Engineer: The target is cyclic diguanosine monophosphate-binding protein: MSQQPAERRRFTRIAFDARTELGQGQSIWPVKLIDLSLKGLLIERPEPWLGDAQQDFSVEIHLTDEVEIKMDVQLTHQERGQLGFVCRHISLESIERLRRLIEFNLGDPQELERELGALIEV

The starting nanobody, numbered sequentially, is: QVQLVESGGGLVQAGGSLRLSCAASGFTFDEYIVAWYRQAPGKEREWVAAILVEINGTKYADSVKGRFTISRDNAKNTVYLQMNSLKPEDTAVYYCYVSSSRKYWGQGTQVTVSA

Modelled complex:
């Protein structure tokens, strides 16, 4: 179980409500997005839940009908009916959209630059 | 090379209105944030309002909600800040900020609200 308490957070989470789909193989779950960061996301566990935690998932977050963020993610945390994921792969187009979305919600460009530097370190 | 030109500042009496403009040129992409910041004498620069152009999303600082409106003209690559019901505490230099693949700041335009 990964440790993601507020005092160890290196990536700002934004509370964000957008149409979100979680995929694995032939399965597609519409899910409720709870929060989003440069490193991953938190969703409510869909019901019924038949996801295989040992395999990666795909995520599509639809900001509008025409603008989306796509990423491949790994399930790292399950608690209290919530699923936590870490991003394993994201395209340049999607990471730039995610960066802008988080920057827009923060209102402070210096905070996001520190977070982007932390991603590059790993 | 991106260039930002702010305009519309000036002197206005309390309760009055001003419209600031930020005209951007030299963009190679249509995906960006435009924000307004302000800095009063002796204070740190503070965020005022922003628009995320990709989704036409807007957001405001609590101190200006209901009085200021950010908008854009898609055809002119220009963002506006309509400032209504101005108060002396709104007196500041207002800066346009643009974030795309790179970050840019304008030179600022002075807004002075007299009692």
């Amino acid at each position: 179980m990964s440790q993601q308490p507020a005092e160890r957070r290196r990536f700002t989470r934004i509370a964000f409500d957008a149409r979100t789909e979680l995929g694995q193989g032939q399965s597609i779950w519409p899910v409720k997005l709870i929060d989003l960061s440069l490193k991953g996301l938190l969703i409510e566990r869909p019901e019924p839940w038949l996801g295989d935690a040992q395999q990666d998932f795909s995520v599509e977050i639809h900001l509008t009908d025409e603008v989306e963020i796509k990423m491949d993610v790994q399930l790292t945390h399950q608690e209290r009916g919530q699923l936590g994921f870490v991003c394993r792969h994201i395209s340049l187009e999607s990471i730039e959209r995610l960066r802008r979305l988080i920057e827009f919600n923060l209102g402070d460009p210096q905070e996001l630059e520190r977070e982007l530097g932390a991603l590059i370190e790993v | 090379q991106v260039q930002l030109v702010e305009s519309g500042g000036g002197l206005v009496q309390a309760g009055g209105s001003l419209r600031l403009s930020c005209a951007a040129s030299g963009f190679t992409f249509d995906e960006y944030i435009v924000a307004w910041y302000r800095q009063a004498p002796g204070k740190e620069r503070e965020w005022v309002a922003a628009i995320l152009v990709e989704i036409n999303g807007t957001k405001y600082a609590d101190s200006v909600k209901g009085r200021f409106t950010i908008s854009r003209d898609n055809a002119k690559n220009t963002v506006y800040l309509q400032m209504n019901s101005l108060k002396p505490e709104d007196t500041a230099v207002y800066y346009c900020y643009v974030s795309s693949s790179r970050k840019y700041w304008g030179q600022g335009t002075q807004v002075t609200v007299s009692a």

All structures and binding effects here are model predictions, so experiments might show otherwise.

State how L52R, G57D and Y97D alter the predicted interaction. The binder's Leu52 packs against target Leu101 and Phe104, Gly57 grazes Phe104, and Tyr97 hydrogen-bonds to target Glu103 and rests against Pro109.

Analyst: It is greatly diminished, with no reliable pose. Two charges arrive beside a hydrophobic patch and an acid beside Glu103, so any of the three could be responsible.

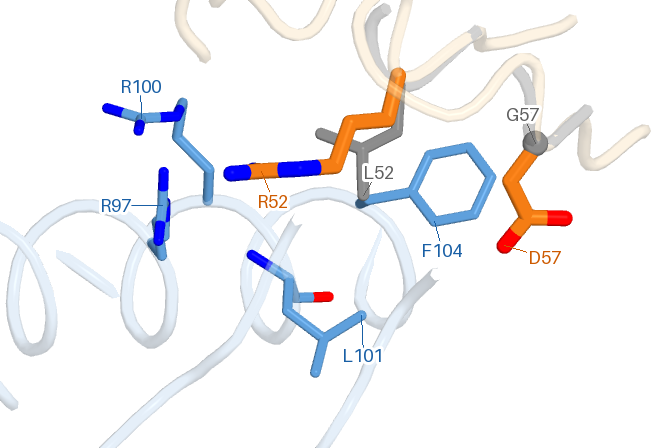
L52R and G57D, overlaid on the earlier pose near target Arg100, Leu101 and Phe104, with old side chains gray, new ones orange and target residues blue. Dashes in these pictures mark polar contacts in a single prediction; the text goes by what most predictions agree on, which may be fewer bonds.

Engineer: Is predicted binding better after L52V, G57F and Y97K, at those same positions?

Analyst: No, it's worse, and the binder's placement is uncertain. Valine may fall short of target Leu101, phenylalanine may crowd Phe104, and lysine lacks tyrosine's flat packing surface.

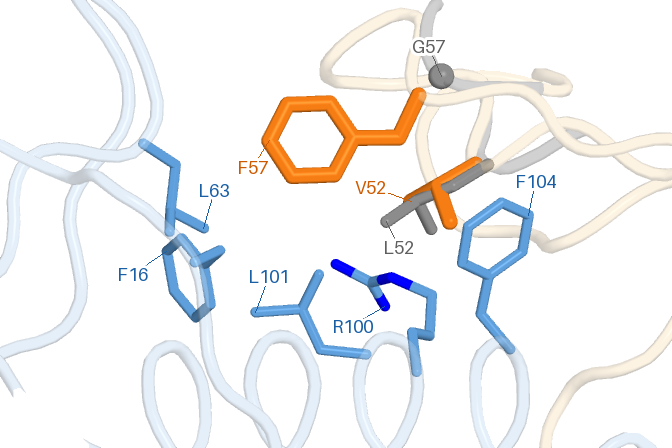
L52V and G57F near target Leu63, Leu101 and Phe104.

Engineer: Would I33E and I55V change how the binder holds the target? Its Ile33 lies against target Arg100, Glu103 and Phe104, and its Ile55 against Leu63 and Thr64.

Analyst: Yes, it is predicted to bind more weakly, without a dependable pose. Glutamate near target Glu103 could be repelled, while valine offers less hydrophobic surface.

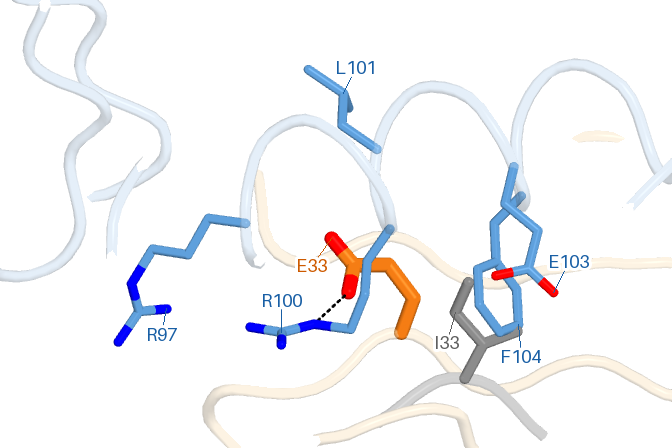
I33E near target Arg100, Glu103 and Phe104.

Engineer: State the modelled effect of Y97I and S101A. Binder Tyr97 meets target Glu103 and Pro109, while Ser101 only brushes target Arg99.

Analyst: The interaction is diminished. Neither new residue keeps a steady contact. Binder Tyr37 and Ser99 lose hydrogen bonds to target Gly107 and Arg99, although binder Glu31 gains one to Arg100 and Glu54 reaches Val67. Isoleucine probably cannot span the gap that tyrosine fills.

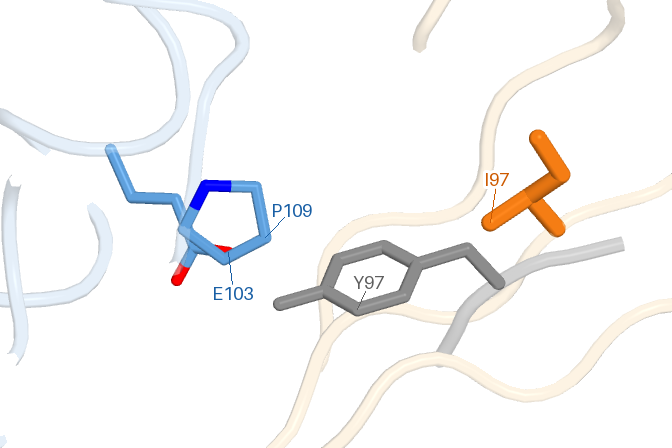
Y97I near target Glu103 and Pro109.

Engineer: Is binding better after T58I and K59Q? The binder's Thr58 hardly meets target Phe104, while Lys59 packs against that ring and hydrogen-bonds to the Asn105 backbone.

Analyst: No, it's predicted to be far worse, with no trustworthy pose. Lysine's long stem and charged tip may suit this helix end better than glutamine does, though T58I could contribute.

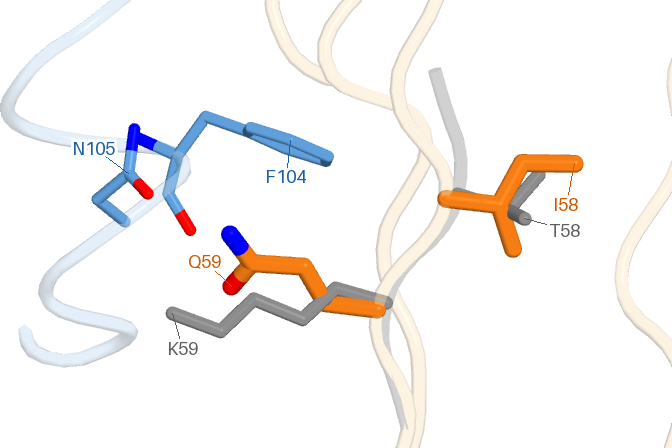
K59Q and T58I, overlaid on the earlier pose near target Phe104 and Asn105.

Engineer: Would Y97M and S100F make a difference? Binder Tyr97 contacts target Glu103 and Pro109, and the binder's Ser100 backbone hydrogen-bonds to target Arg99.

Analyst: Yes, expected binding is weaker and the pose is unresolved. Methionine lacks tyrosine's ring and hydroxyl, and phenylalanine may be too bulky for this CDR3 position.

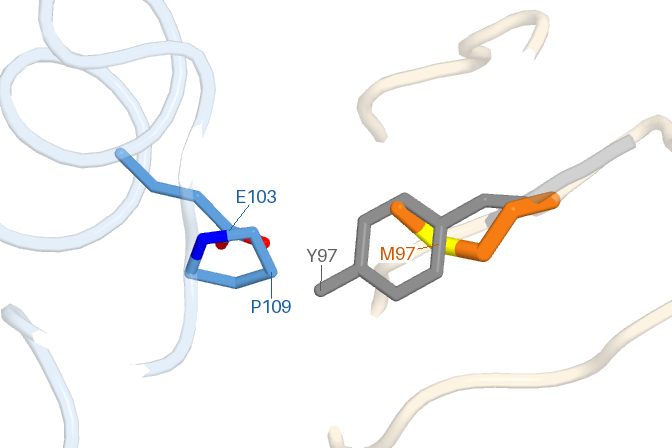
Y97M near target Glu103 and Pro109.

Engineer: State what I33K and E54Q do. Binder Ile33 packs against target Arg100, Glu103 and Phe104, and Glu54 forms salt bridges with target Arg97 and Arg100.

Analyst: The predicted interaction is sharply diminished, and no pose is convincing. Adding a positive charge and removing a negative one both seem poorly suited to those arginines.

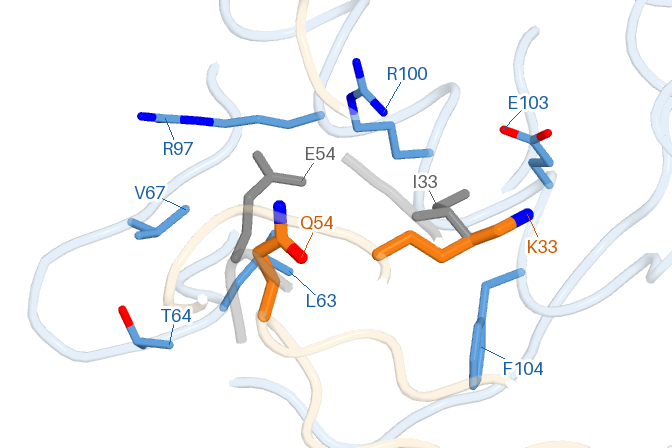
E54Q and I33K near target Arg97, Arg100, Glu103 and Phe104.

Engineer: Is binding better when E54Q, at that salt-bridging position, is paired with G57N, where glycine skims target Phe104?

Analyst: No, the prediction is worse, with placement again uncertain. Glutamine cannot form salt bridges, but asparagine might also fit badly beside the ring.

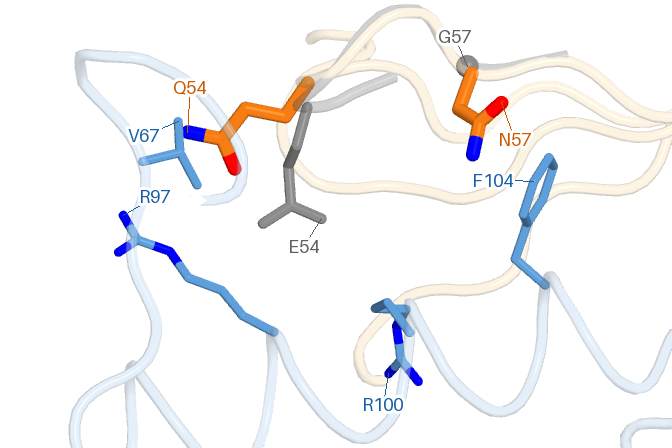
E54Q and G57N near target Val67, Arg97, Arg100 and Phe104.

Engineer: Would Y32Q and G57S alter binding? The binder's Tyr32 and Gly57 make only glancing contact, with target Arg100 and Phe104 respectively.

Analyst: Yes, predicted binding is stronger, and this variant becomes the current lead. Ser57 packs against Phe104, while Gln32 has no stable contact. Binder Glu54 and Ile55 reach target Val67 and Glu31 gains a backbone hydrogen bond to Arg100, though binder Tyr37, Tyr97 and Ser99 each lose a hydrogen bond. Serine may fill a small gap, but the two substitutions can't be separated.

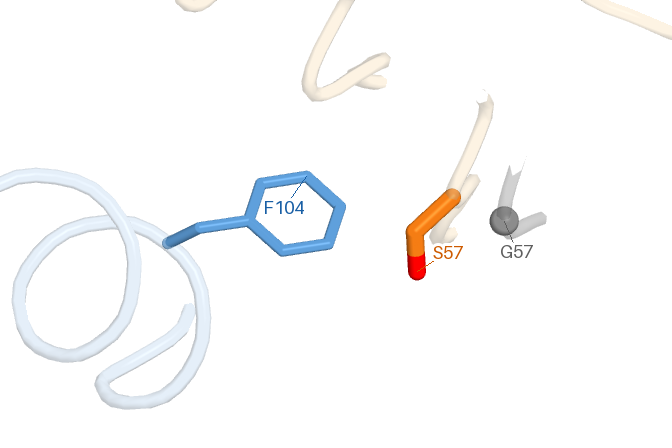
G57S beside target Phe104.

Engineer: State how L52V, E54S and K59E affect the current lead. Its Leu52 touches target Leu101 and Phe104, Glu54 meets Val67 and both arginines, and Lys59 packs on Phe104 and bonds to its backbone.

Analyst: The computed interaction is greatly diminished, leaving no credible pose. Two side chains shorten, and the reversed charge at 59 probably suits backbone carbonyls poorly.

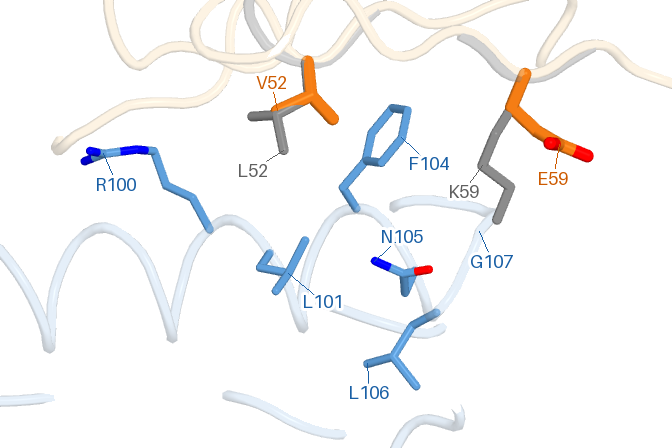
K59E and L52V, overlaid on the earlier pose near target Leu101, Phe104 and Asn105.

Engineer: Is binding better after E54W, K59V and S99R? Binder Glu54 and Lys59 hold those same contacts, and Ser99 hydrogen-bonds to target Glu103.

Analyst: No, it's predicted to be much worse, and the binder finds no settled position. Tryptophan cannot form salt bridges, valine cannot replace lysine's bonding tip, and the new arginine may repel target Arg99.

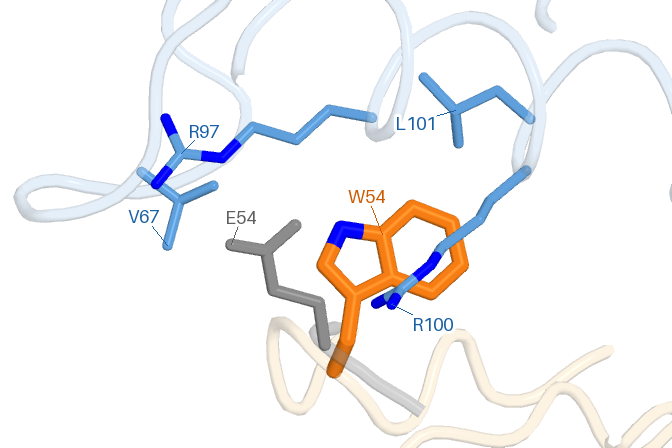
E54W near target Val67, Arg97 and Arg100.

Engineer: Would E31Y and A50M change anything? Binder Glu31 engages target Arg100 through packing, a salt bridge and a backbone hydrogen bond, and Ala50 sits against Phe104.

Analyst: Yes, modelled binding is weaker. Tyr31 keeps only the backbone bond, while Met50 touches target Phe104 and Gly107. Position 31 may benefit from a charged partner, or methionine may crowd the ring; the contacts don't settle it.

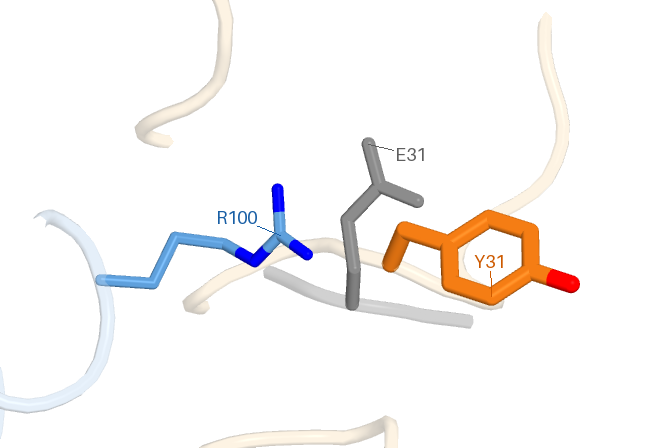
E31Y beside target Arg100.

Engineer: State the effect of E54Y and S99K. Binder Glu54 pairs with target Arg97 and Arg100, and binder Ser99 bonds to Glu103.

Analyst: The predicted interaction is diminished. Tyr54 packs against target Leu63 and Arg97 and bonds to the latter's backbone. Lys99 pairs with target Glu113 but sits near the like-charged Arg99. Binder Glu31 switches from Arg100 to Arg97, and Ile55 loses Val67. The new contacts apparently don't repay the lost ones.

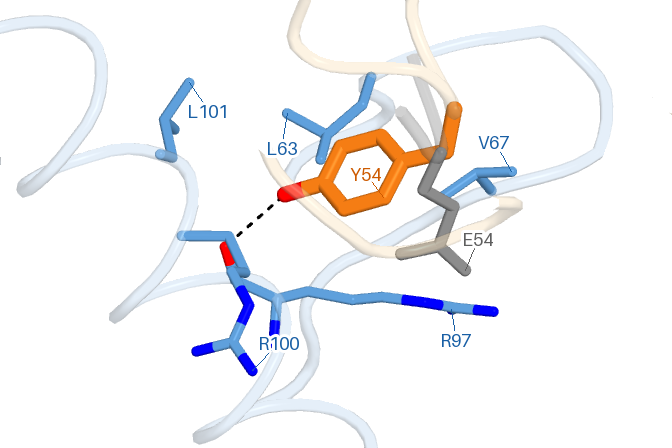
E54Y near target Leu63, Val67, Arg97 and Arg100.

Engineer: Is binding better after E31K, L52Y and S100G? Binder Glu31 pairs with target Arg100, Leu52 packs against Leu101 and Phe104, and binder Ser100 now has no lasting contact.

Analyst: Better, yes, by prediction, so all three enter the current lead. Lys31 forms a salt bridge with target Glu93 and keeps the backbone bond to Arg100, despite lying near Arg97. Tyr52 covers Arg100 as well as Leu101 and Phe104. Gly100 makes no steady contact, and binder Glu54 loses its Arg100 bridge. The broader ring and new charge pair are both plausible contributors.

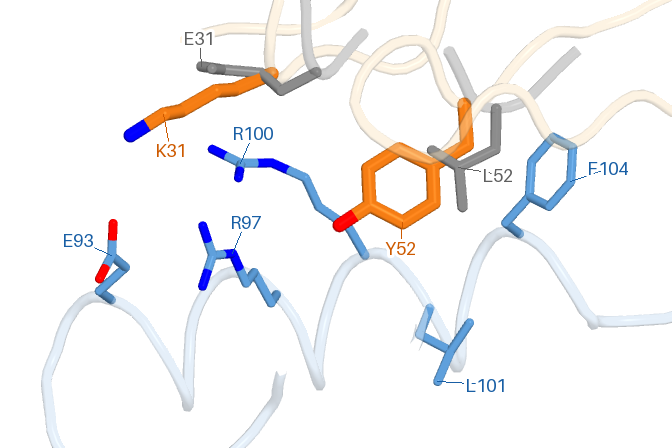
L52Y and E31K near target Glu93, Arg97, Arg100, Leu101 and Phe104.

Engineer: Would I55M and K59L shift binding? Binder Ile55 nestles against target Leu63, Thr64 and Val67, and Lys59 still packs and bonds at Phe104.

Analyst: Yes, it is expected to be far weaker, with no reliable pose. Both replacements are hydrophobic, but leucine cannot make lysine's hydrogen bond, and flexible methionine may fit less snugly than isoleucine.

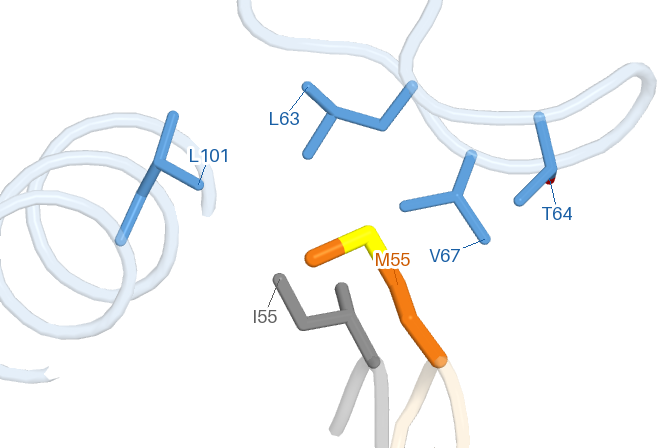
I55M near target Leu63, Thr64 and Val67.

Engineer: State what follows from Y52V and E54P. Binder Tyr52 spans target Arg100, Leu101 and Phe104, while Glu54 touches Val67 and pairs with Arg97.

Analyst: The modelled interaction is heavily diminished, and the pose is uncertain. Valine gives up the broad ring, while proline removes the charge and may distort CDR2.

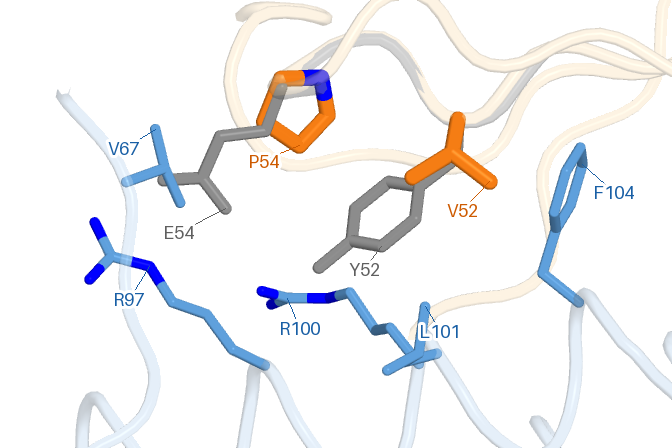
Y52V and E54P, overlaid on the earlier pose near target Val67, Arg97, Arg100, Leu101 and Phe104.

Engineer: Is binding better after A50E, I55T and S57R? Binder Ala50 and Ser57 both touch target Phe104, and Ile55 covers Leu63, Thr64 and Val67.

Analyst: No, the prediction is far worse, without a dependable pose. Large charged residues probably crowd Phe104, and threonine makes a largely hydrophobic contact more polar.

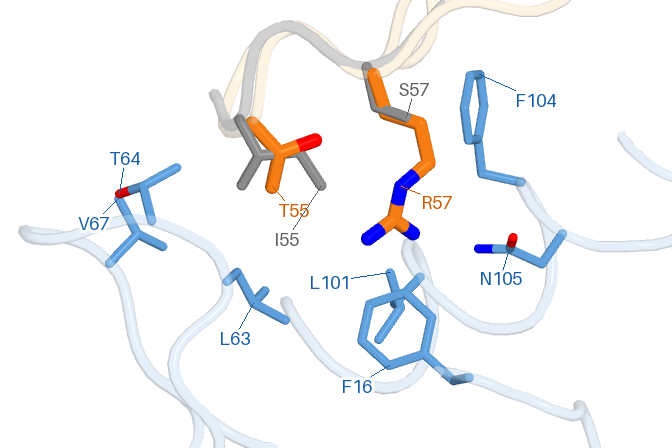
I55T and S57R, overlaid on the earlier pose near target Leu63, Thr64, Val67 and Phe104.

Engineer: Would I33L, N56D and K103G bind any differently? Binder Ile33 now packs against target Arg100 and Phe104, Asn56 has no steady partner, and binder Lys103 just grazes target Glu113.

Analyst: Yes, more strongly in the prediction, and this variant becomes the current lead. Leu33 adds target Glu103 to its packing, while Asp56 and Gly103 make no stable contact. Binder Tyr37 and Trp47 gain packing on target Pro109 and Gly107, and Lys59 bonds to the Asn105 backbone. Leucine's shape may seat the binder better, though its effect isn't isolated.

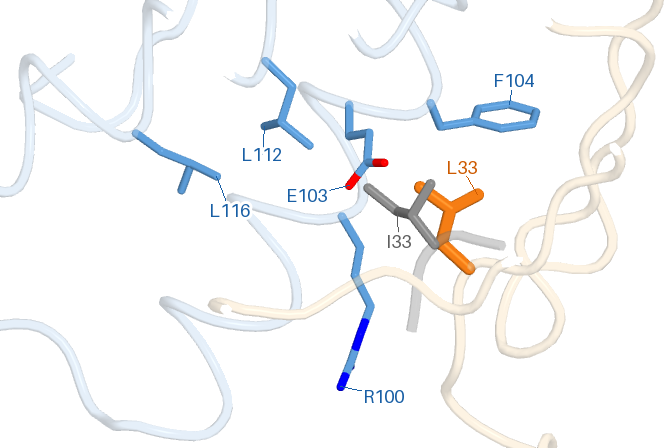
I33L near target Arg100, Glu103 and Phe104.

Engineer: Which design is best overall?

Analyst: That one, which carries E31K, Y32Q, I33L, L52Y, N56D, G57S, S100G and K103G. It has a confidently modelled interface and is predicted to bind far better than the start: QVQLVESGGGLVQAGGSLRLSCAASGFTFDKQLVAWYRQAPGKEREWVAAIYVEIDSTKYADSVKGRFTISRDNAKNTVYLQMNSLKPEDTAVYYCYVSGSRGYWGQGTQVTVSA

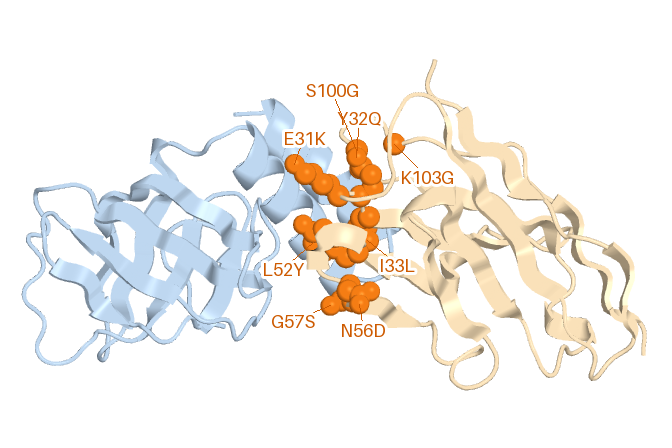
The final complex, with the target pale blue, the binder pale orange and side chains that differ from the start as orange spheres.

Engineer: What does this target want from a binder?

Analyst: The predictions favor enclosing target Phe104 with hydrophobic leucine at binder position 33, aromatic tyrosine at 52, small residues at 50 and 57, and Lys59, which also bonds to the target backbone. Binder Ile55 covers target Leu63, Thr64 and Val67, while framework Tyr37 and Trp47 rest around target Gly107 and Pro109.

Around that core, they favor binder Lys31 opposite target Glu93, acidic Glu54 opposite target Arg97, and the hydroxyls of binder Tyr97 and Ser99 facing target Glu103.

They disfavor charges at binder positions 33, 50, 52 and 57, smaller side chains at 52 and 55, and replacing Glu54, Lys59 or Tyr97. Every variant that replaces Lys59 fares far worse. Since substitutions always come in groups, each preference remains an inference.